# Exploring a minibinder for a SpoU-type methyltransferase

The target is a tRNA/rRNA methyltransferase SpoU type domain-containing protein from a Gammaproteobacteria bacterium.

Target sequence: MLCNKRIEEPESFLDNLLKKDSLFLLILDHITDPHNVGACLRSAAAANVDAVIVPKDRSCHLTPTVRKVSSGGSELVPFVVVTNLVRTIKKMKLSDVNIVGAEKKERRTTKN

Starting binder sequence: ESKYLSFDAEELNKFFNSADDPEKILEKILSEIYRLKSSRKSRKLAIILDQKFLNALKSGSGGKSSFRKVFRYILRFLLRIKRIFFQ

Co-folded model of the target and the binder:
Amino acid sequence: MLCNKRIEEPESFLDNLLKKDSLFLLILDHITDPHNVGACLRSAAAANVDAVIVPKDRSCHLTPTVRKVSSGGSELVPFVVVTNLVRTIKKMKLSDVNIVGAEKKERRTTKN
Amino acid sequence: ESKYLSFDAEELNKFFNSADDPEKILEKILSEIYRLKSSRKSRKLAIILDQKFLNALKSGSGGKSSFRKVFRYILRFLLRIKRIFFQ
């Protein structure tokens, strides 16, 4: 069976997703090992994630190795490449997306 | 109305102790989040994963090393997500 493999999606694909009422996104923040990216894609597909988002730089894109490791996840889950992750996260927040990372606490503004 | 989405620490601890594969742990975490999201009124959620989180999953699987620190790290992460869905 000849199949058309999914390709990387542009930032505009995310803009359309942000219009939805319900959305589950996975952001891979500077994960460069193709085996880790592929594994994340495989898990994302199993968990009904709507898209995986990676930054253009300091990341691993949808390479043949990533596709192979994902075991078909690359065909089920849109893979979106964004130019600037900080700007993209701000856009998501403006669209009422709750952002949760496994990292240090954010320094809130205020310096008071 | 929010009974089904409990992150029972003992149940999660039991799962993490029995999981041999960090990928299975990640899949379980994401699946539980999806289930929590699905049981509530429409919500938009983005989860950020970085290398530190993935390394933590690898260090905790198989019952090695600082399992207790990894479990607390994961539990704290899940509690932050739970807060988004429960007042």

Nothing here was measured in an assay: all structures and effects on binding are a model's predictions.

## 1. P22Q

What happens when glutamine replaces proline in the binder's second helix?

Result: P22Q is predicted to improve binding and becomes the best design so far. Neither residue makes a steady target contact, but the binder shifts. Its L5 and I33 now meet target V100, and its S42 hydrogen-bonds to the backbone of target D96. Meanwhile, binder E23 leaves target A39 and R42, and binder L26 leaves target C40. The benefit appears indirect, perhaps because removing a rigid proline lets the helix settle differently.

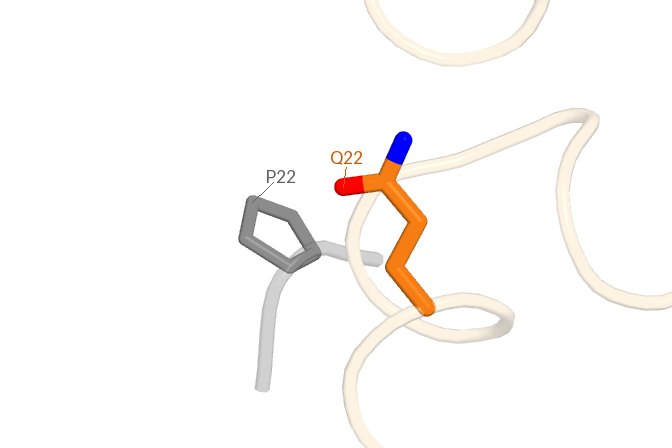
P22Q, with the old binder laid onto the new pose, the old side chain gray and the new one orange; target residues, blue in other close-ups, are too distant to draw. These views use one predicted model apiece and draw its polar contacts as dashes; a bond that most other predictions lack is treated as absent in the text.

## 2. E23S

How does a small serine compare with the binder's neighbouring glutamate?

Result: E23S ranks about the same and is not kept. Binder E23 has already lost its salt bridge to target R42, and serine finds no lasting partner either, so there seems little to gain or lose.

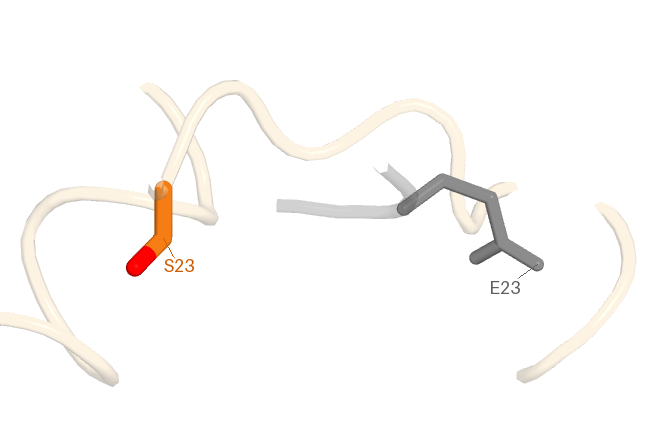
E23S, with the old binder laid onto the new pose and no target residue near enough to draw.

## 3. L49F

What does an aromatic ring do at the end of the binder's strand?

Result: L49F is expected to leave affinity about unchanged, so leucine stays. Phenylalanine keeps the backbone hydrogen bonds to target I27 and D29 and the packing against target L26 and L28, and also reaches target C40. The ring apparently fits, though losses elsewhere, including the salt bridge from binder K58 to target D33, may offset the added contact.

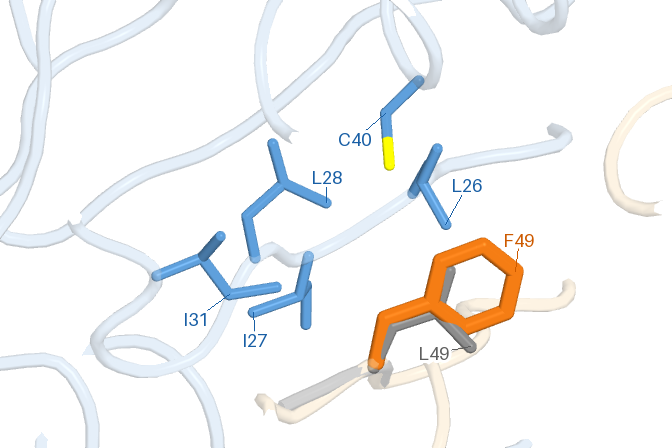
L49F beside target L26, I27, L28, I31 and C40.

## 4. Y4I+L49Y+K82Y

What if tyrosine goes there instead, alongside swaps in the binder's opening loop and fourth helix?

Result: Y4I+L49Y+K82Y ranks far worse and is dropped. Binder Y49 makes the same contacts as the tolerated phenylalanine. However, Y4I gives up target K93 and I99, while K82Y loses target F24 and a hydrogen bond to the backbone of target A47. These losses could explain the decline, as could placing a hydroxyl in a nonpolar patch, but no swap is isolated.

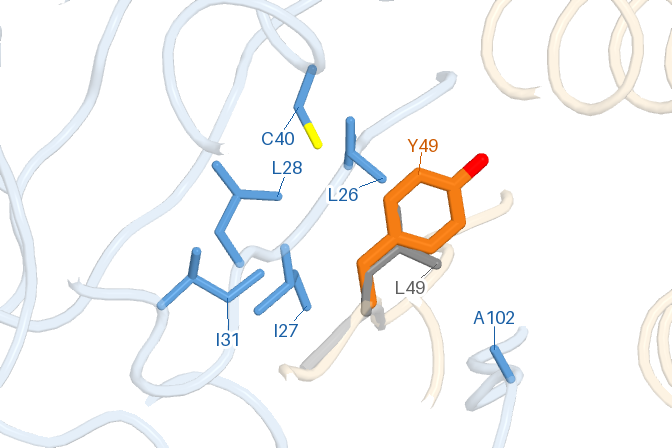
L49Y among target L26, I27, L28, I31, C40 and A102.

## 5. I47Y

How does tyrosine fare in the middle of the binder's strand?

Result: I47Y makes little difference to predicted binding and is not adopted. Its side chain trades target L26 for G101 while staying against V100. The backbone hydrogen bonds to target L25 and I27 survive, which may be why the larger residue is tolerated.

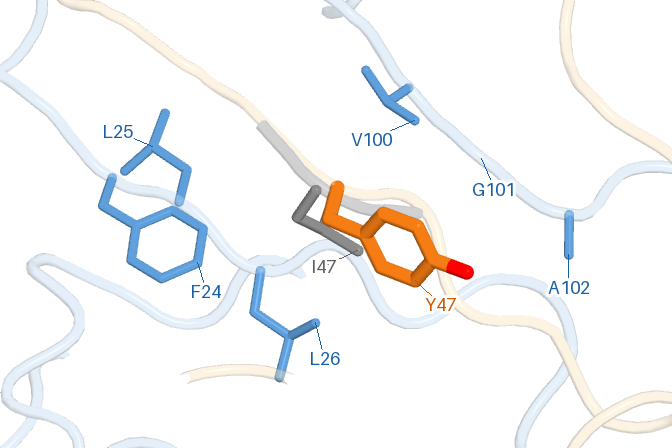
I47Y with target F24, L25, L26, V100, G101 and A102.

## 6. F71H

What comes of a more polar ring in the binder's fourth helix?

Result: F71H ranks level with the best design so far, which stays as it is. Histidine lies against target R42 and S43 as phenylalanine does, and adds hydrogen bonds to both. Such bonds replace ones made with water, so their net value may be small.

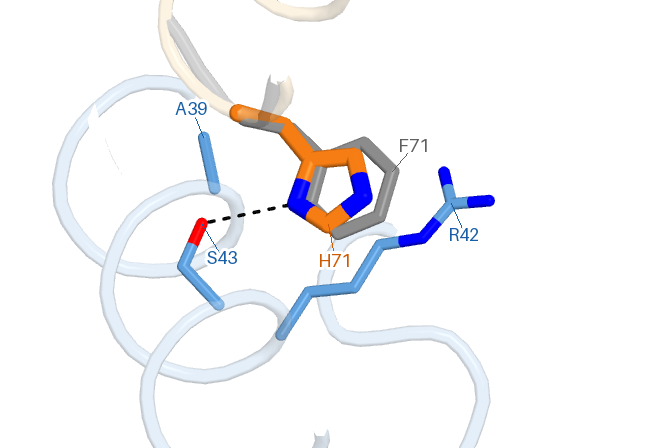
F71H next to target A39, R42 and S43.

## 7. Q51N+L54R+F71I

What follows from changing the binder's third and fourth helices together?

Result: Q51N+L54R+F71I is expected to be a far weaker binder and is discarded. The mutant cannot be placed reliably on the target, so its contacts are unknown. Beforehand, binder Q51 bonds to the backbone of target T32, binder L54 rests on target I31, N36 and C40, and binder F71 covers target R42 and S43. Burying arginine's charge at the leucine site could be costly, but the other swaps may contribute.

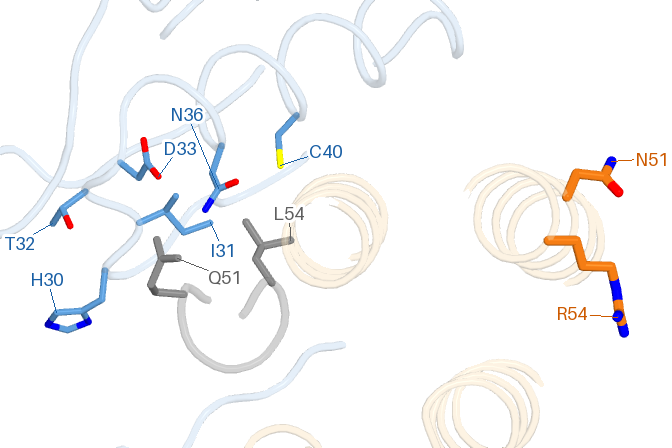
Q51N+L54R, with the mutant laid onto the earlier pose, near target H30, I31, T32, D33, N36 and C40.

## 8. L45K

How does a positive charge behave in place of this leucine on the binder's strand?

Result: L45K is predicted to destabilize the complex, and leucine is retained. Lysine preserves the backbone pairing with target L23 and L25, still touches target F24 and N98, and adds a hydrogen bond to the latter. Yet binder S42 and K44 lose backbone hydrogen bonds to that same asparagine. Lysine may disrupt this network, and its charge probably suits the nonpolar ring of target F24 less well.

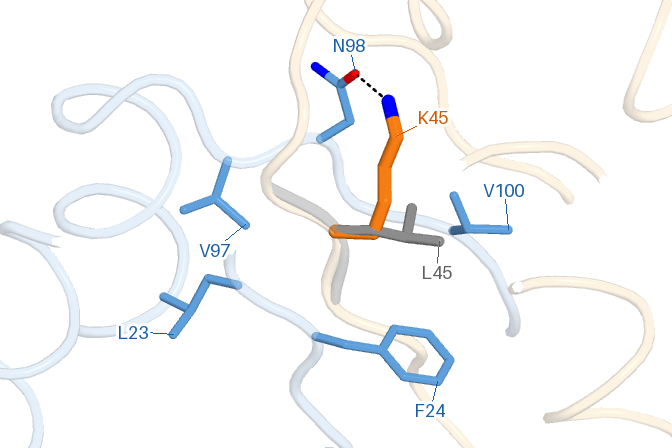
L45K beside target L23, F24, V97, N98 and V100.

## 9. F86Y

Does adding a hydroxyl near the end of the binder's fourth helix matter?

Result: With F86Y, predicted affinity holds steady, and the swap is left out. Tyrosine stays against target F24 but exchanges packing on target L23 for a hydrogen bond to its backbone, apparently an even trade.

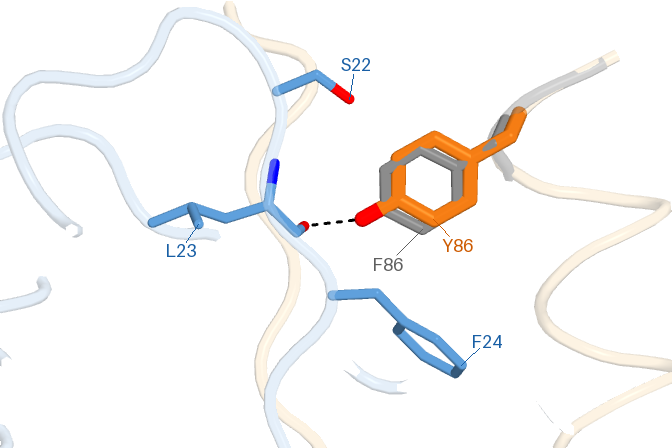
F86Y with target S22, L23 and F24.

## 10. L54T

What does a smaller, polar side chain do in the binder's third helix?

Result: L54T ranks about the same and is not carried forward. Threonine loses leucine's reach to target I31 and C40 but hydrogen-bonds to target N36, as binder N55 now does too. Polar contacts may compensate for the lost packing, suggesting that this site does not strictly require leucine.

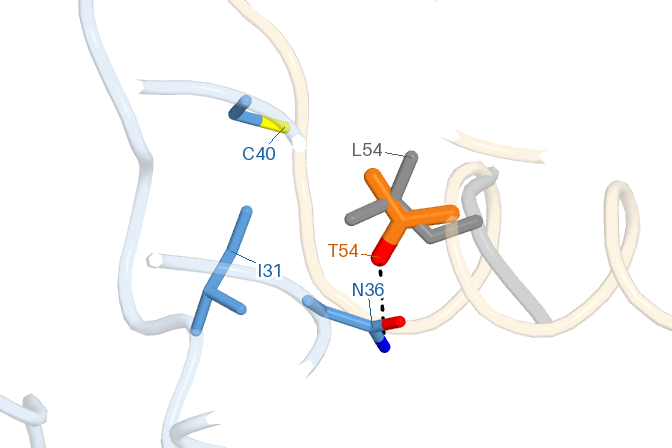
L54T facing target I31, N36 and C40.

## 11. L75I

Does moving a side-chain branch in the binder's fourth helix change anything?

Result: L75I is predicted to leave the complex about as stable as before, so leucine remains. Isoleucine still meets target S43 and A46, but loses target A47 and the backbone hydrogen bond to target S43. New backbone pairing between the binder's opening loop and target I99 and E103 may balance this.

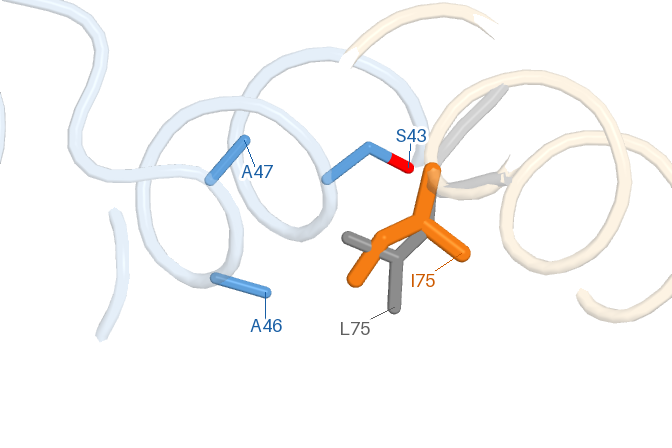
L75I alongside target S43, A46 and A47.

## 12. K44I

What if the lysine that begins the binder's strand becomes nonpolar?

Result: K44I has no clear effect on predicted binding and is set aside. Lysine's hydrogen bonds to the backbone of target L18, K20 and S95 disappear. Isoleucine maintains the packing against target L23 and V97 and the backbone pairing with target N98, which suggests that the charged tip is dispensable.

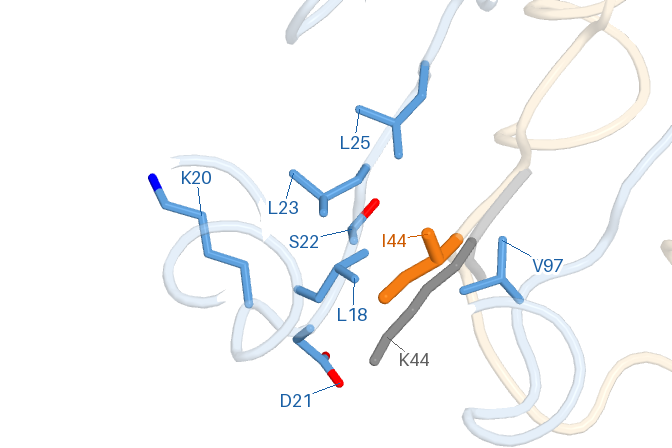
K44I near target L18, K20, L23 and V97.

## 13. A9K+R40V+I48Q

How does a glutamine in the binder's strand fare together with swaps in its first helix and a loop?

Result: A9K+R40V+I48Q is expected to reduce affinity and is rejected. Binder position 9 has no steady contact either way, and R40V removes only a glancing touch on target N98. I48Q gains a hydrogen bond to target D29 but loses packing on target I99 and backbone pairing with target A102. The binder also shifts, reversing contact changes seen with P22Q. Either the shift or the looser strand could be responsible, and the swaps cannot be judged separately.

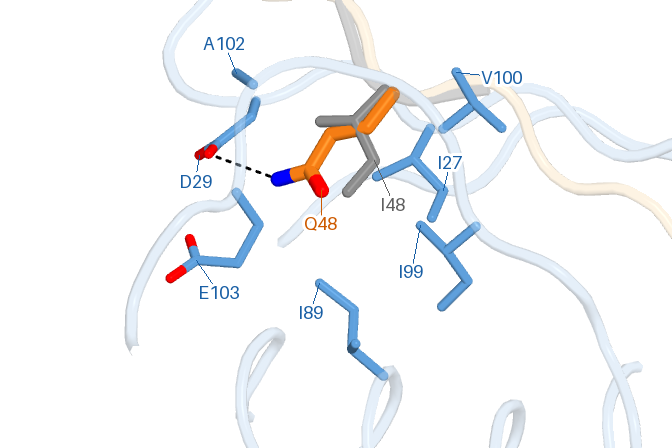
I48Q among target I27, D29, I89, I99, V100 and A102.

## 14. Y34K+Q51E+K58R

What is the effect of placing these charged residues in the binder's second and third helices?

Result: Y34K+Q51E+K58R is expected to enhance affinity, and all three swaps join P22Q in the best design so far. Binder E51 keeps glutamine's bond to the backbone of target T32, adds bonds to that residue's side chain and the backbone of target D33, and nestles against target I31. Binder R58, like lysine, forms a salt bridge with target D33 and a hydrogen bond with target N36. Binder position 34 has no steady partner before or after.

The richer bonding may outweigh repulsion between binder E51 and target D33, perhaps helped by the arginine's charge, but the credit belongs to the set.

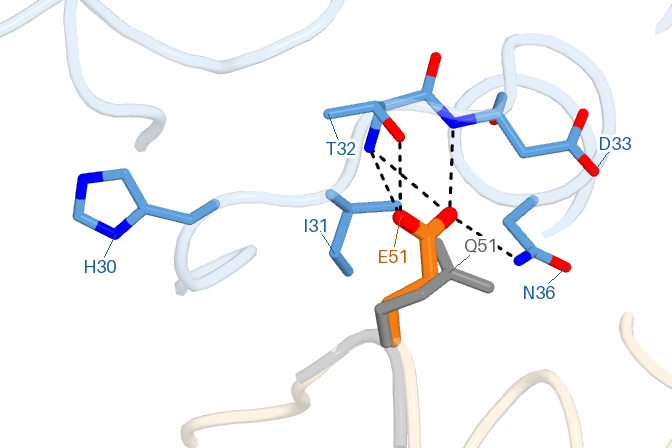
Q51E beside target H30, I31, T32, D33 and N36.

## 15. E23S+I47V+I84R

What happens when a shorter side chain on the binder's strand accompanies two helix swaps?

Result: E23S+I47V+I84R ranks worse than the best design so far and is not kept. Valine retains isoleucine's contacts with target L25, L26 and I27, while binder positions 23 and 84 have no steady contacts in either design. Elsewhere, binder I81 leaves target F24 and binder S42 loses its bond to target N98. Contacts at the swapped positions do not explain the decline.

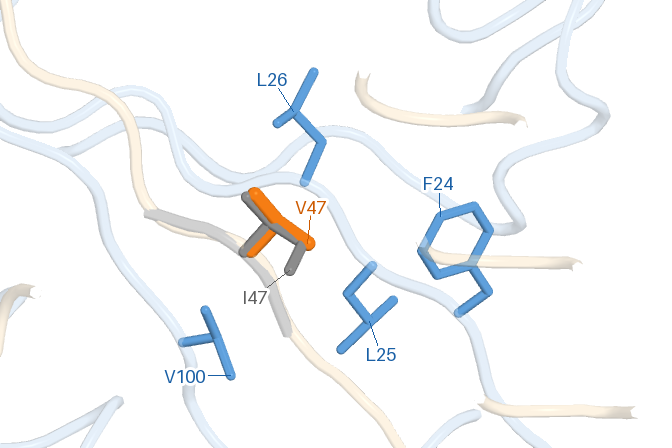
I47V with target F24, L25, L26 and V100.

## 16. F85L

How does leucine compare with phenylalanine late in the binder's fourth helix?

Result: F85L is predicted to impair binding, so phenylalanine stays. The ring lies against target N98, whereas leucine makes no lasting contact, and binder L78 also loses target L26. The larger, flat side chain may help seat this helix on the target.

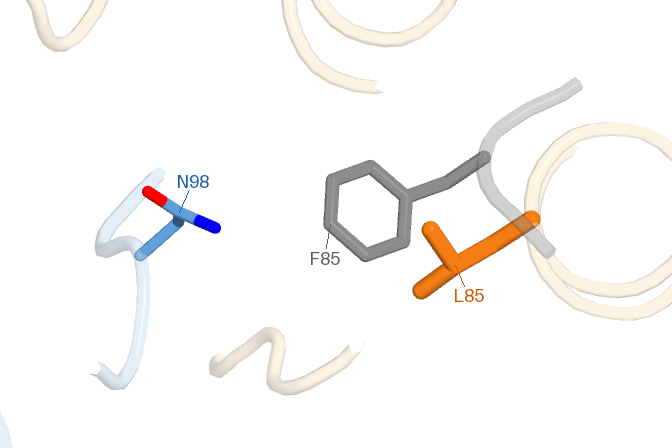
F85L near target N98.

## 17. F7L+I48M+F86M

What comes of exchanging nonpolar residues in the binder's opening loop, strand and fourth helix?

Result: F7L+I48M+F86M ranks about the same and is not adopted. Binder position 7 only grazes the target with either residue. Binder M48 keeps target I27 and D29, trades target I99 and G101 for I89, and loses backbone pairing with target A102. Binder M86 merely brushes target L23 and F24, where phenylalanine packs. These sites seem to accept other nonpolar shapes, although opposing effects could cancel.

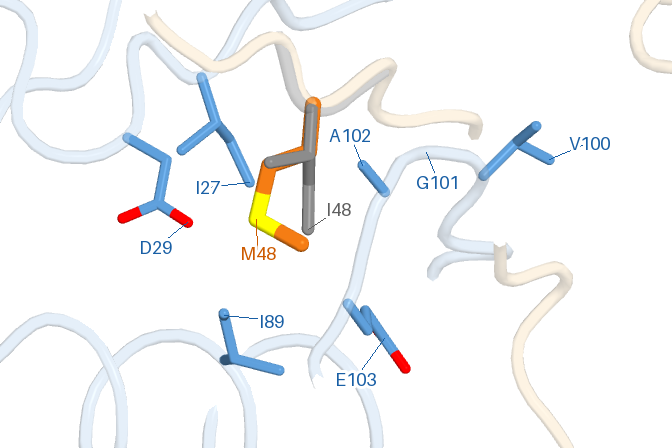
I48M among target I27, D29, I89, V100, G101 and A102.

## The final design

The overall best is P22Q+Y34K+Q51E+K58R. It ranks far better than the start, and its interface is predicted with confidence.

Final binder sequence: ESKYLSFDAEELNKFFNSADDQEKILEKILSEIKRLKSSRKSRKLAIILDEKFLNALRSGSGGKSSFRKVFRYILRFLLRIKRIFFQ

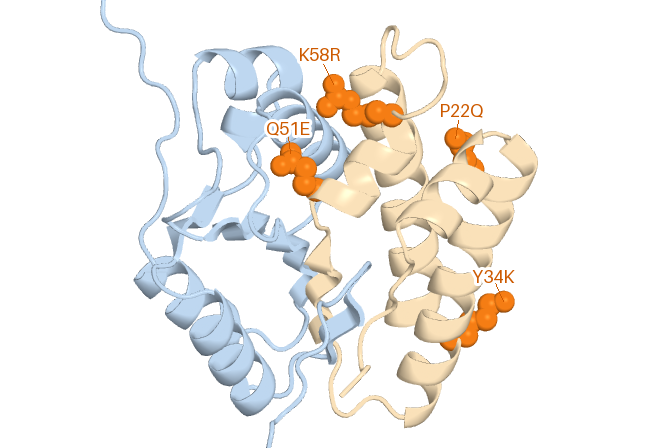
The whole final complex, with the target pale blue, the binder pale orange and side chains that differ from the start as orange spheres.

## What does this target want from a binder?

The predictions favor a strand, binder residues 44 to 49, that pairs through its backbone with target L23 to D29 on one side and N98 to A102 on the other. Nonpolar side chains suit it, with latitude in shape: K44I, I47Y and L49F are each tolerated.

In the third helix, the favored design has a hydrogen-bond acceptor at binder position 51 for the target's T32 and D33 loop, and a positive residue at 58 for target D33. Glutamate and arginine rank better here as a set with Y34K. Binder position 54 accepts leucine or threonine against target N36.

The fourth helix supplies broad, mostly nonpolar packing. Binder F71, L75 and L78 cover the target helix around S43, binder I81, K82 and F86 gather around target F24, and binder F85 meets target N98. Away from the interface, glutamine is favored over proline at binder position 22.

The predictions argue against lysine at binder position 45 and leucine at 85. Arginine at 54, glutamine at 48, and the loss of Y4 or K82 are suspect, though seen only in combinations. Extra hydrogen bonds alone, as with F71H, do not ensure better predicted binding, so each new contact should be weighed against what it displaces.